Biochemist: Which surface of the target does this minibinder cover?

Structural biologist: A mostly helical face of a bacterial polymerase beta nucleotidyltransferase domain-containing protein, with some adjoining strand and loop. It has a hydrophobic patch bordered by polar and acidic side chains.

Biochemist: Here is the target sequence: MNKAFGLSAQDRKKIISVFQKFPEVERVVIYGSRAKGNYRPASDIDLTIMNRVGWQTFLSIENALDDVLLPYKIDLSIYDQIDNPDLVDHIQRVGTVFYEKESGK

And the 82-residue starting binder: SMELTRRLRAKLLEVLREIQARGGRAGPRQAEQLQEVARGMGVNFEPRQFEAFVRYVEKMVAKGVPLEQIARTVMDALERMQ

Predicted complex (target, then binder):
């Protein structure tokens, strides 16, 4: 399975590099059209952080993603704070791991 | 206090309605009002974090998230940041 989500390897690496700067982030899942494979070139990048992070950390991640200057809208959320049951069901059905912190040191 | 929190939540909801009426965009007035809500809750964002906070609110409104839900989420987050 090609886990490119319609993004170049360079763009994926740039986004992953942002998450790597925040040790509190353990796992990020991509969902929406890019996870389903029916995306358009301008489709959003829908990401959700699967573990708990503080709001200050969340806002800092948003700033870091903005600083990468990618030509995409990145929709970032914290999974446990999603109140929409249809969205939660969607993420559970089609969500694919986008980034996972390496275990160990 | 609970009364202050209720007043700040009501103010936040009014600001969200204004952002919604503007197509999901916060102008300088709405940004100032969001800052006042945060300060009222005891939260003083660094400038870059405040920009991210405003963008988060704009995104939620533009996505059509019910305004009461946005207000609840924001107020809970601000309360936890103290």
């Amino acid at each position: 399975m090609n886990k490119a989500f319609g993004l170049s390897a360079q763009d994926r690496k740039k986004i992953i590099s942002v998450f790597q700067k925040f040790p509190e982030v353990e796992r990020v899942v991509i969902y929406g059209s890019r996870a389903k494979g029916n995306y358009r070139p301008a489709s959003d990048i829908d990401l959700t952080i699967m573990n708990r992070v503080g709001w200050q950390t969340f806002l800092s991640i948003e700033n870091a993603l903005d600083d990468v200057l990618l030509p995409y809208k990145i929709d970032l959320s914290i999974y446990d704070q999603i109140d929409n049951p249809d969205l939660v069901d969607h993420i559970q059905r089609v969500g694919t791991v986008f980034y996972e912190k390496e275990s160990g040191k | 206090s609970m009364e202050l929190t209720r007043r700040l939540r009501a103010k936040l909801l009014e600001v969200l309605r204004e952002i919604q009426a503007r197509g999901g965009r916060a102008g300088p007035r709405q940004a100032e009002q969001l800052q006042e809500v945060a300060r009222g809750m005891g939260v003083n964002f660094e400038p870059r974090q405040f920009e991210a906070f405003v963008r988060y609110v704009e995104k939620m409104v533009a996505k059509g998230v019910p305004l009461e839900q946005i207000a609840r989420t924001v107020m809970d987050a601000l309360e936890r940041m103290q």

How do they fit together?

Structural biologist: The binder's third helix lies across the target's Trp55, Phe58 and Leu59, and reaches its acidic Glu62, Asp67 and Asp75 with basic side chains. The fourth helix also covers Trp55. Every structure and outcome here is computed from a model of the interface, not measured. Each variant is compared with the baseline, the best design up to that point.

Biochemist: What does A77S do?

Structural biologist: It is predicted to diminish binding greatly. The binder's Ala77, in the fourth helix, rests against the target's Trp55, and with serine the model cannot place the binder reliably. A hydroxyl may be costly to bury against that ring, though there is no dependable structure to show it. Alanine stays.

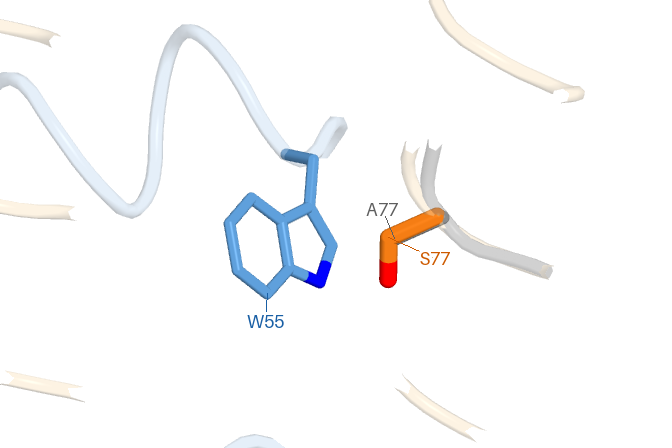
A77S is overlaid on the earlier design's pose beside target Trp55, with the old side chain gray, the new one orange and the target residue blue. These views use one predicted model apiece and draw its polar contacts as dashes; a bond that most other predictions lack is treated as absent in the text.

Biochemist: And Q49L, in the third helix?

Structural biologist: Predicted affinity is much higher. The binder's Gln49 hydrogen-bonds to the target's Ser60 and the backbone of Gln56. Leucine gives up those bonds and nestles against target Gln56, Leu59 and Ser60. Surface hydrogen bonds compete with water, so covering this stretch with a nonpolar side chain is probably worth more. This variant becomes the baseline.

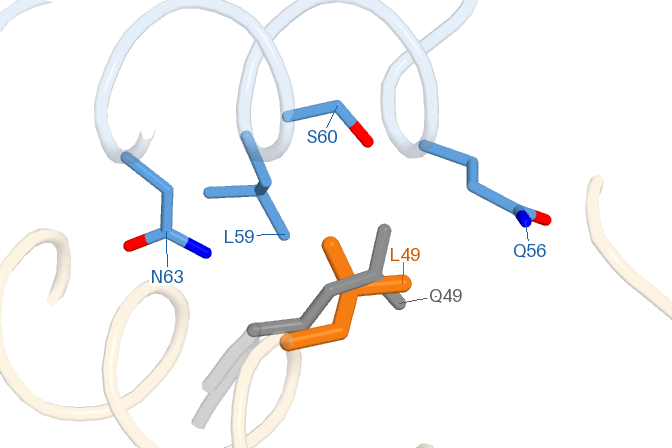
Q49L is shown with target Gln56, Leu59, Ser60 and Asn63.

Biochemist: How does F53Y compare with that?

Structural biologist: It is less likely to bind, by the model. Either ring at this third-helix position touches the target's Trp55, and the variant even brings binder Leu78 against that tryptophan. The contacts don't explain the decline, and Phe53 is kept.

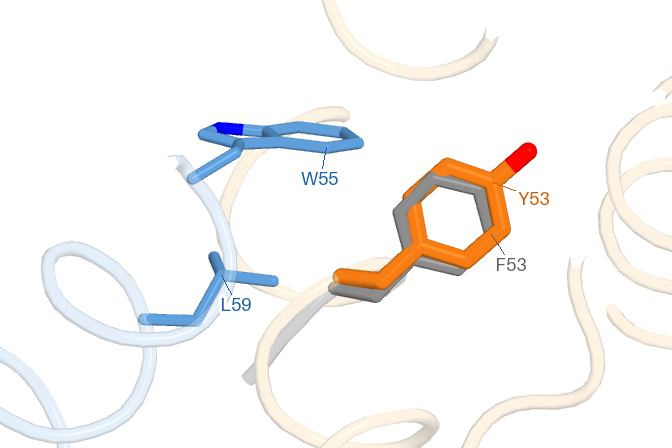
F53Y is shown with target Trp55 and Leu59.

Biochemist: What about A77M?

Structural biologist: That mutation is predicted to boost binding. Methionine meets the target's Trp55, as alanine does, while binder Phe53 loses its contact with that ring. A longer, flexible, nonpolar side chain may fit over the broad indole more fully. Met77 joins Leu49 in the baseline.

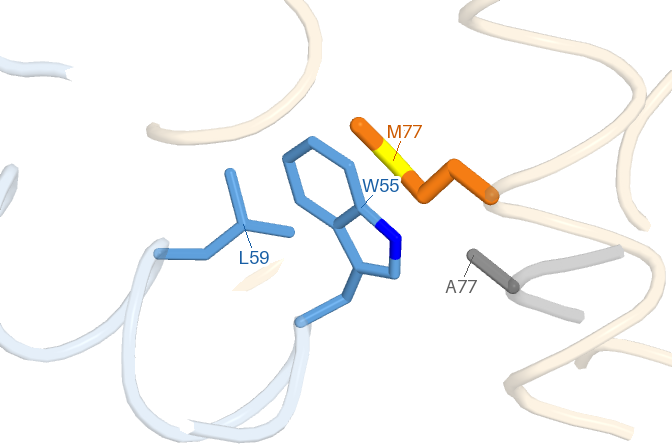
A77M appears beside target Trp55 and Leu59.

Biochemist: What happens with R48D?

Structural biologist: Predicted affinity is far lower. The binder's Arg48, early in the third helix, lies against the target's Asn63, hydrogen-bonds to it through the binder backbone, and forms a salt bridge with target Asp67. Aspartate retains only the backbone bond. It also puts negative charge near an acidic surface, which probably adds to the cost.

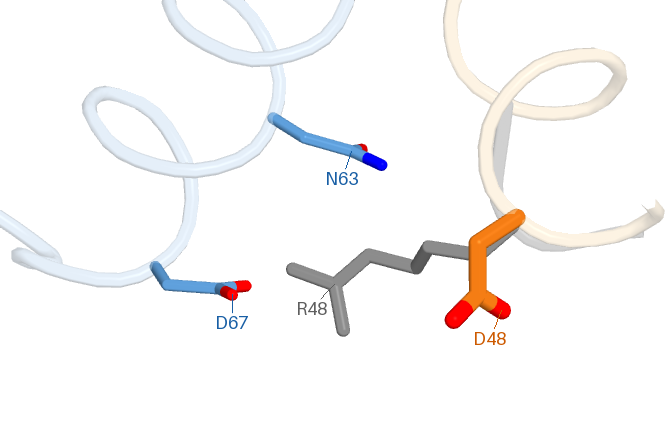
R48D is drawn with target Asn63 and Asp67.

Biochemist: And L49H?

Structural biologist: By the model, this variant is much less likely to bind. In the current baseline, binder Leu49 touches the target's Gln56 and Leu59. Histidine keeps the Leu59 contact and hydrogen-bonds to target Ser60, but loses Gln56. The polar bond seems a poor exchange for leucine's nonpolar fit.

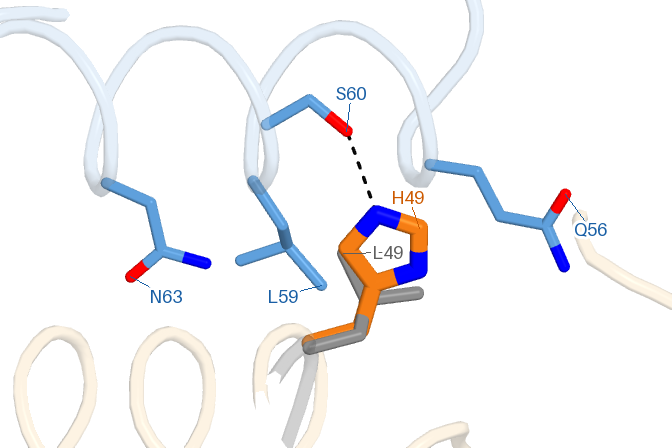
L49H appears among target Gln56, Leu59, Ser60 and Asn63.

Biochemist: Further along the third helix, what does K59Y do?

Structural biologist: It is predicted to diminish binding sharply. The binder's Lys59 makes a salt bridge with the target's Glu62 in the baseline, whereas the tyrosine variant has no trustworthy bound arrangement. Losing the charge and accommodating a bulky ring could both contribute, but that is inference.

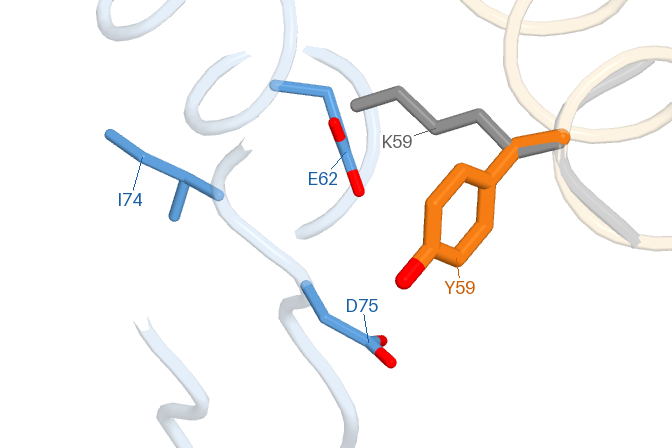
K59Y is overlaid on the earlier design's pose, with target Glu62, Ile74 and Asp75.

Biochemist: And K59V?

Structural biologist: Predicted affinity is lower than the baseline's. Valine is short and uncharged, so the salt bridge to target Glu62 disappears and no consistent contact replaces it. This suggests that the position needs reach and positive charge. The baseline keeps lysine.

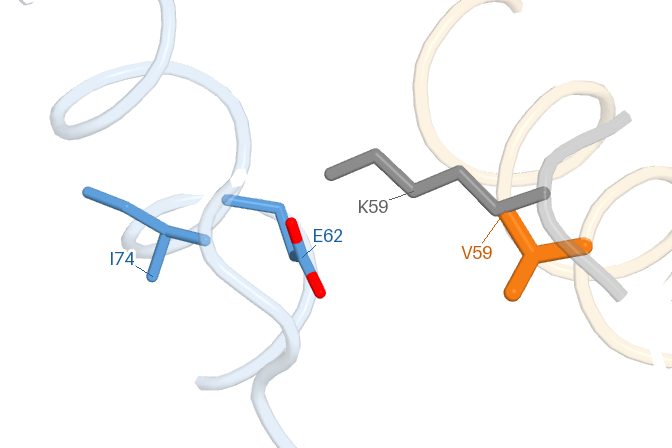
K59V is shown with target Glu62 and Ile74.

Biochemist: How does A52Y fare?

Structural biologist: It is far less likely to bind, by the model. The binder's Ala52, in the third helix, sits against the target's Leu59, and tyrosine extends to Ser60 and Asn63 as well. Binder Tyr56 gains contact with target Leu59 and Glu62, and binder Lys59 pairs with target Asp66. However, binder Arg48 loses its hold on target Asn63 and Asp67. The large ring probably shifts the helix, and the added contacts do not appear to compensate.

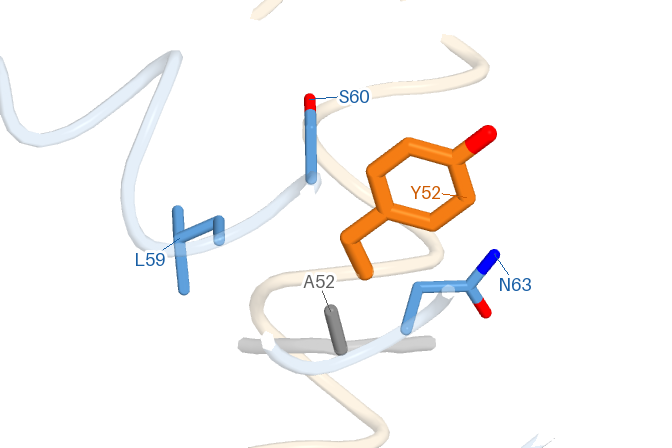
A52Y is drawn with target Leu59, Ser60 and Asn63.

Biochemist: What about K59R?

Structural biologist: Predicted affinity is higher. Arginine preserves lysine's salt bridge to the target's Glu62, while also lying against Asp75, pairing with its charge and hydrogen-bonding to the backbone of target Leu76. Lysine reaches those partners in the starting design, but only Glu62 in the baseline. The broad guanidinium group may span them more easily. Arg59 is carried forward with Leu49 and Met77.

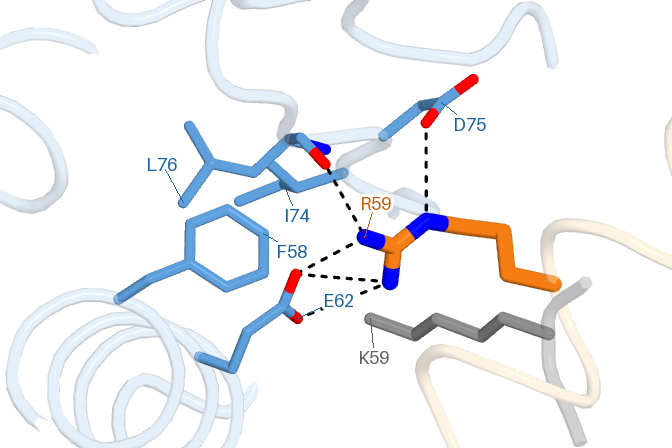
K59R appears with target Phe58, Glu62, Ile74, Asp75 and Leu76.

Biochemist: What does A52E do?

Structural biologist: The mutation is predicted to diminish binding substantially. Alanine's contact with target Leu59 goes, and glutamate presses against target Glu62 and Asn63, with its negative charge near those of Glu62 and Asp66. Binder Arg55 gains a salt bridge to Asp66, but binder Arg48 loses its backbone bond and packing with Asn63, and binder Phe53 leaves Leu59. Both repulsion and crowding are plausible causes, and Ala52 stays.

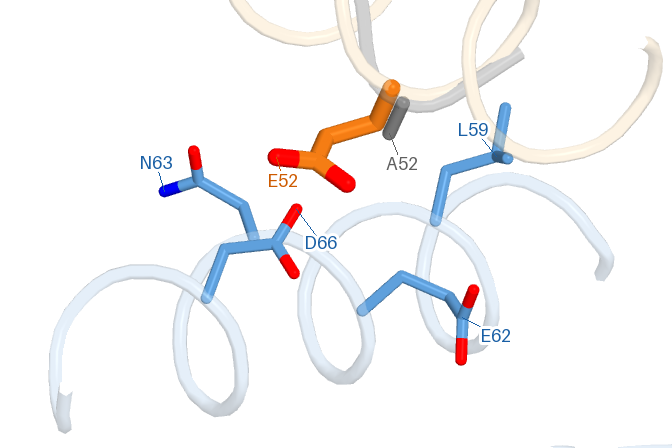
A52E is shown with target Leu59, Glu62, Asn63 and Asp66.

Biochemist: And Y56R?

Structural biologist: The model makes this variant less likely to bind. The binder's Tyr56, in the third helix, lies against the target's Trp55 and Phe58. Arginine keeps Phe58 and trades Trp55 for target Leu59, a salt bridge to Glu62 and a hydrogen bond to the Leu76 backbone. Binder Arg55 and Arg59 now pair with target Asp66, but Arg59 loses its bridge to target Asp75, and binder Phe45 and Phe53 come away from Leu59. The new charge pairs apparently cannot make up for the lost aromatic packing and the disturbed neighbors.

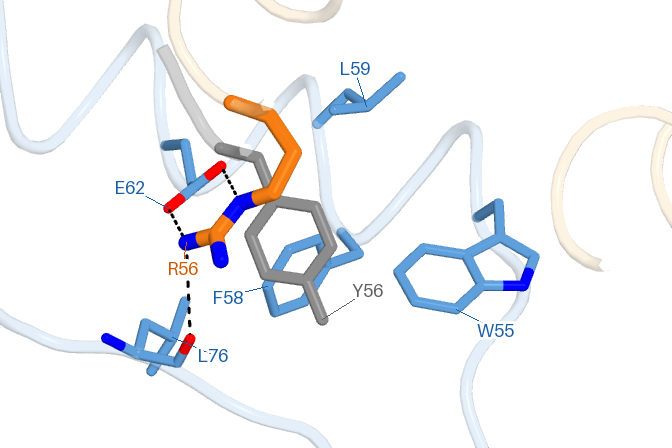
Y56R is drawn with target Trp55, Phe58, Leu59, Glu62 and Leu76.

Biochemist: How about L49Y?

Structural biologist: It lowers predicted affinity. Tyrosine touches the target's Gln56 and Leu59, as leucine does, and adds packing and a hydrogen bond with Ser60. Those contacts alone don't account for the result, though the ring may fit less comfortably than leucine.

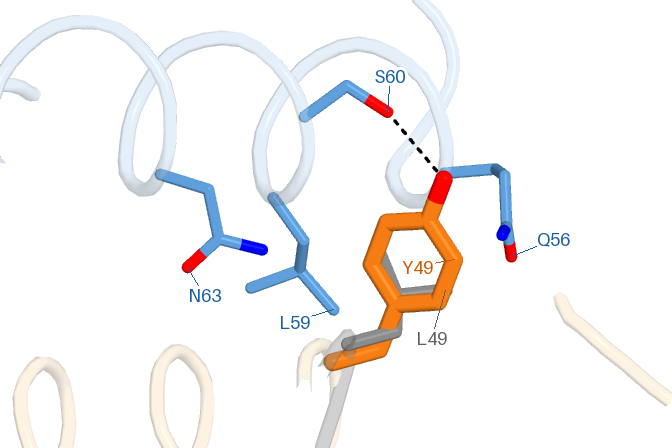
L49Y appears with target Gln56, Leu59, Ser60 and Asn63.

Biochemist: What happens with R48E?

Structural biologist: Binding is much less likely, by the model. In this baseline, the side chain of binder Arg48 rests on target Asn63, hydrogen-bonds to its side chain and backbone, and pairs with target Asp67. Glutamate leaves only the bond from the binder backbone to Asn63. As with aspartate, an acid seems ill suited to a place near Asp67.

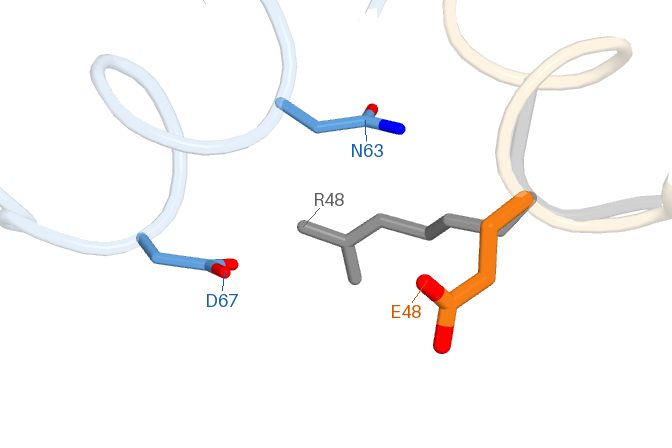
R48E is shown beside target Asn63 and Asp67.

Biochemist: And L49K?

Structural biologist: It is predicted to diminish binding. Lysine touches the target's Leu59 and Ser60, and replaces leucine's packing against Gln56 with a hydrogen bond. Glutamine, histidine, tyrosine and lysine all make hydrogen bonds here, yet the predictions prefer leucine, which points to nonpolar fit as the main requirement.

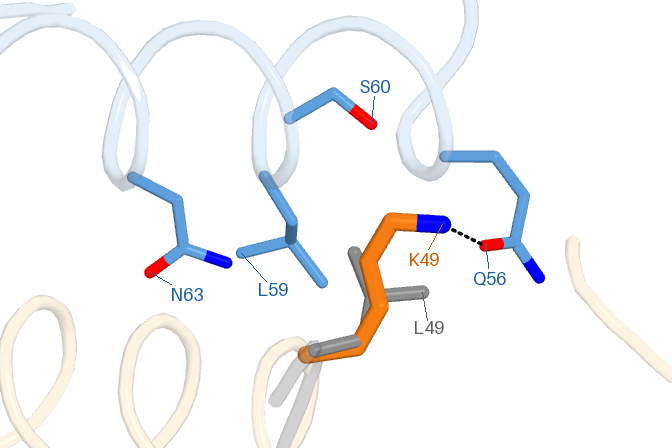
L49K is drawn with target Gln56, Leu59, Ser60 and Asn63.

Biochemist: What does R48N do?

Structural biologist: Predicted affinity is lower. Asparagine keeps the binder's backbone bond to target Asn63, but none of arginine's side-chain contacts with Asn63 or Asp67. The decline is milder than with either acid, suggesting that losing arginine has one cost and adding negative charge has another. Arg48 remains.

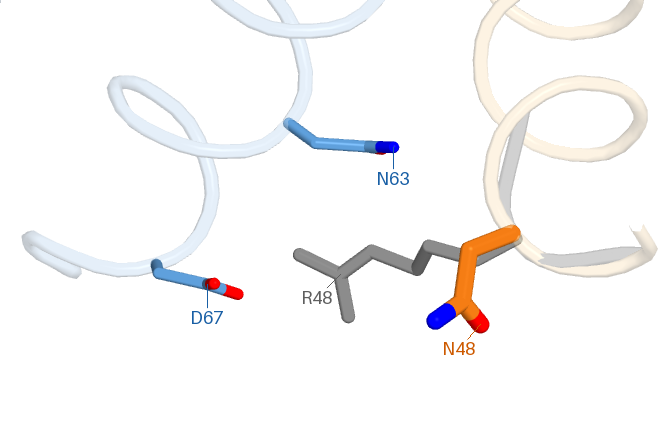
R48N appears beside target Asn63 and Asp67.

Biochemist: Which design comes out best overall?

Structural biologist: The one carrying Q49L, K59R and A77M. Its predicted affinity is much higher than the starting design's, and its interface is modelled with confidence. Its sequence is: SMELTRRLRAKLLEVLREIQARGGRAGPRQAEQLQEVARGMGVNFEPRLFEAFVRYVERMVAKGVPLEQIARTVMDMLERMQ

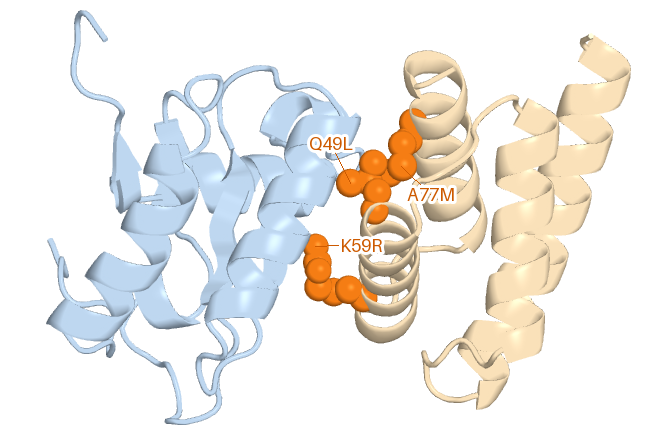
The whole final complex is shown with the target pale blue, the binder pale orange and the side chains changed by Q49L, K59R and A77M as orange spheres.

Biochemist: So what does this target want from a binder?

Structural biologist: The predictions favor nonpolar cover for its hydrophobic patch. Around target Leu59, that means leucine at binder position 49 and a small alanine at 52, alongside Phe45 and Phe53. Around target Trp55, it means methionine at binder position 77 and the aromatic Tyr56, which also meets target Phe58. The binder's Thr73, Arg80 and Met81 touch Trp55 too, although no variant tests them.

Along the acidic border, the predictions favor long, positive side chains: binder Arg48 for target Asn63 and Asp67, and binder Arg59 for target Glu62, Asp75 and the Leu76 backbone. The binder's untested Lys63 and Arg72 add salt bridges to target Asp75 and Asp83, respectively.

On the binder, they disfavor acids at 48 and 52, asparagine at 48, bulk at 52, polar groups at 49, 53 and 77, arginine at 56, and uncharged replacements at 59. An added hydrogen bond or salt bridge is not expected to help when it comes at the expense of the nonpolar packing or of the contacts made by Arg48 and Arg59.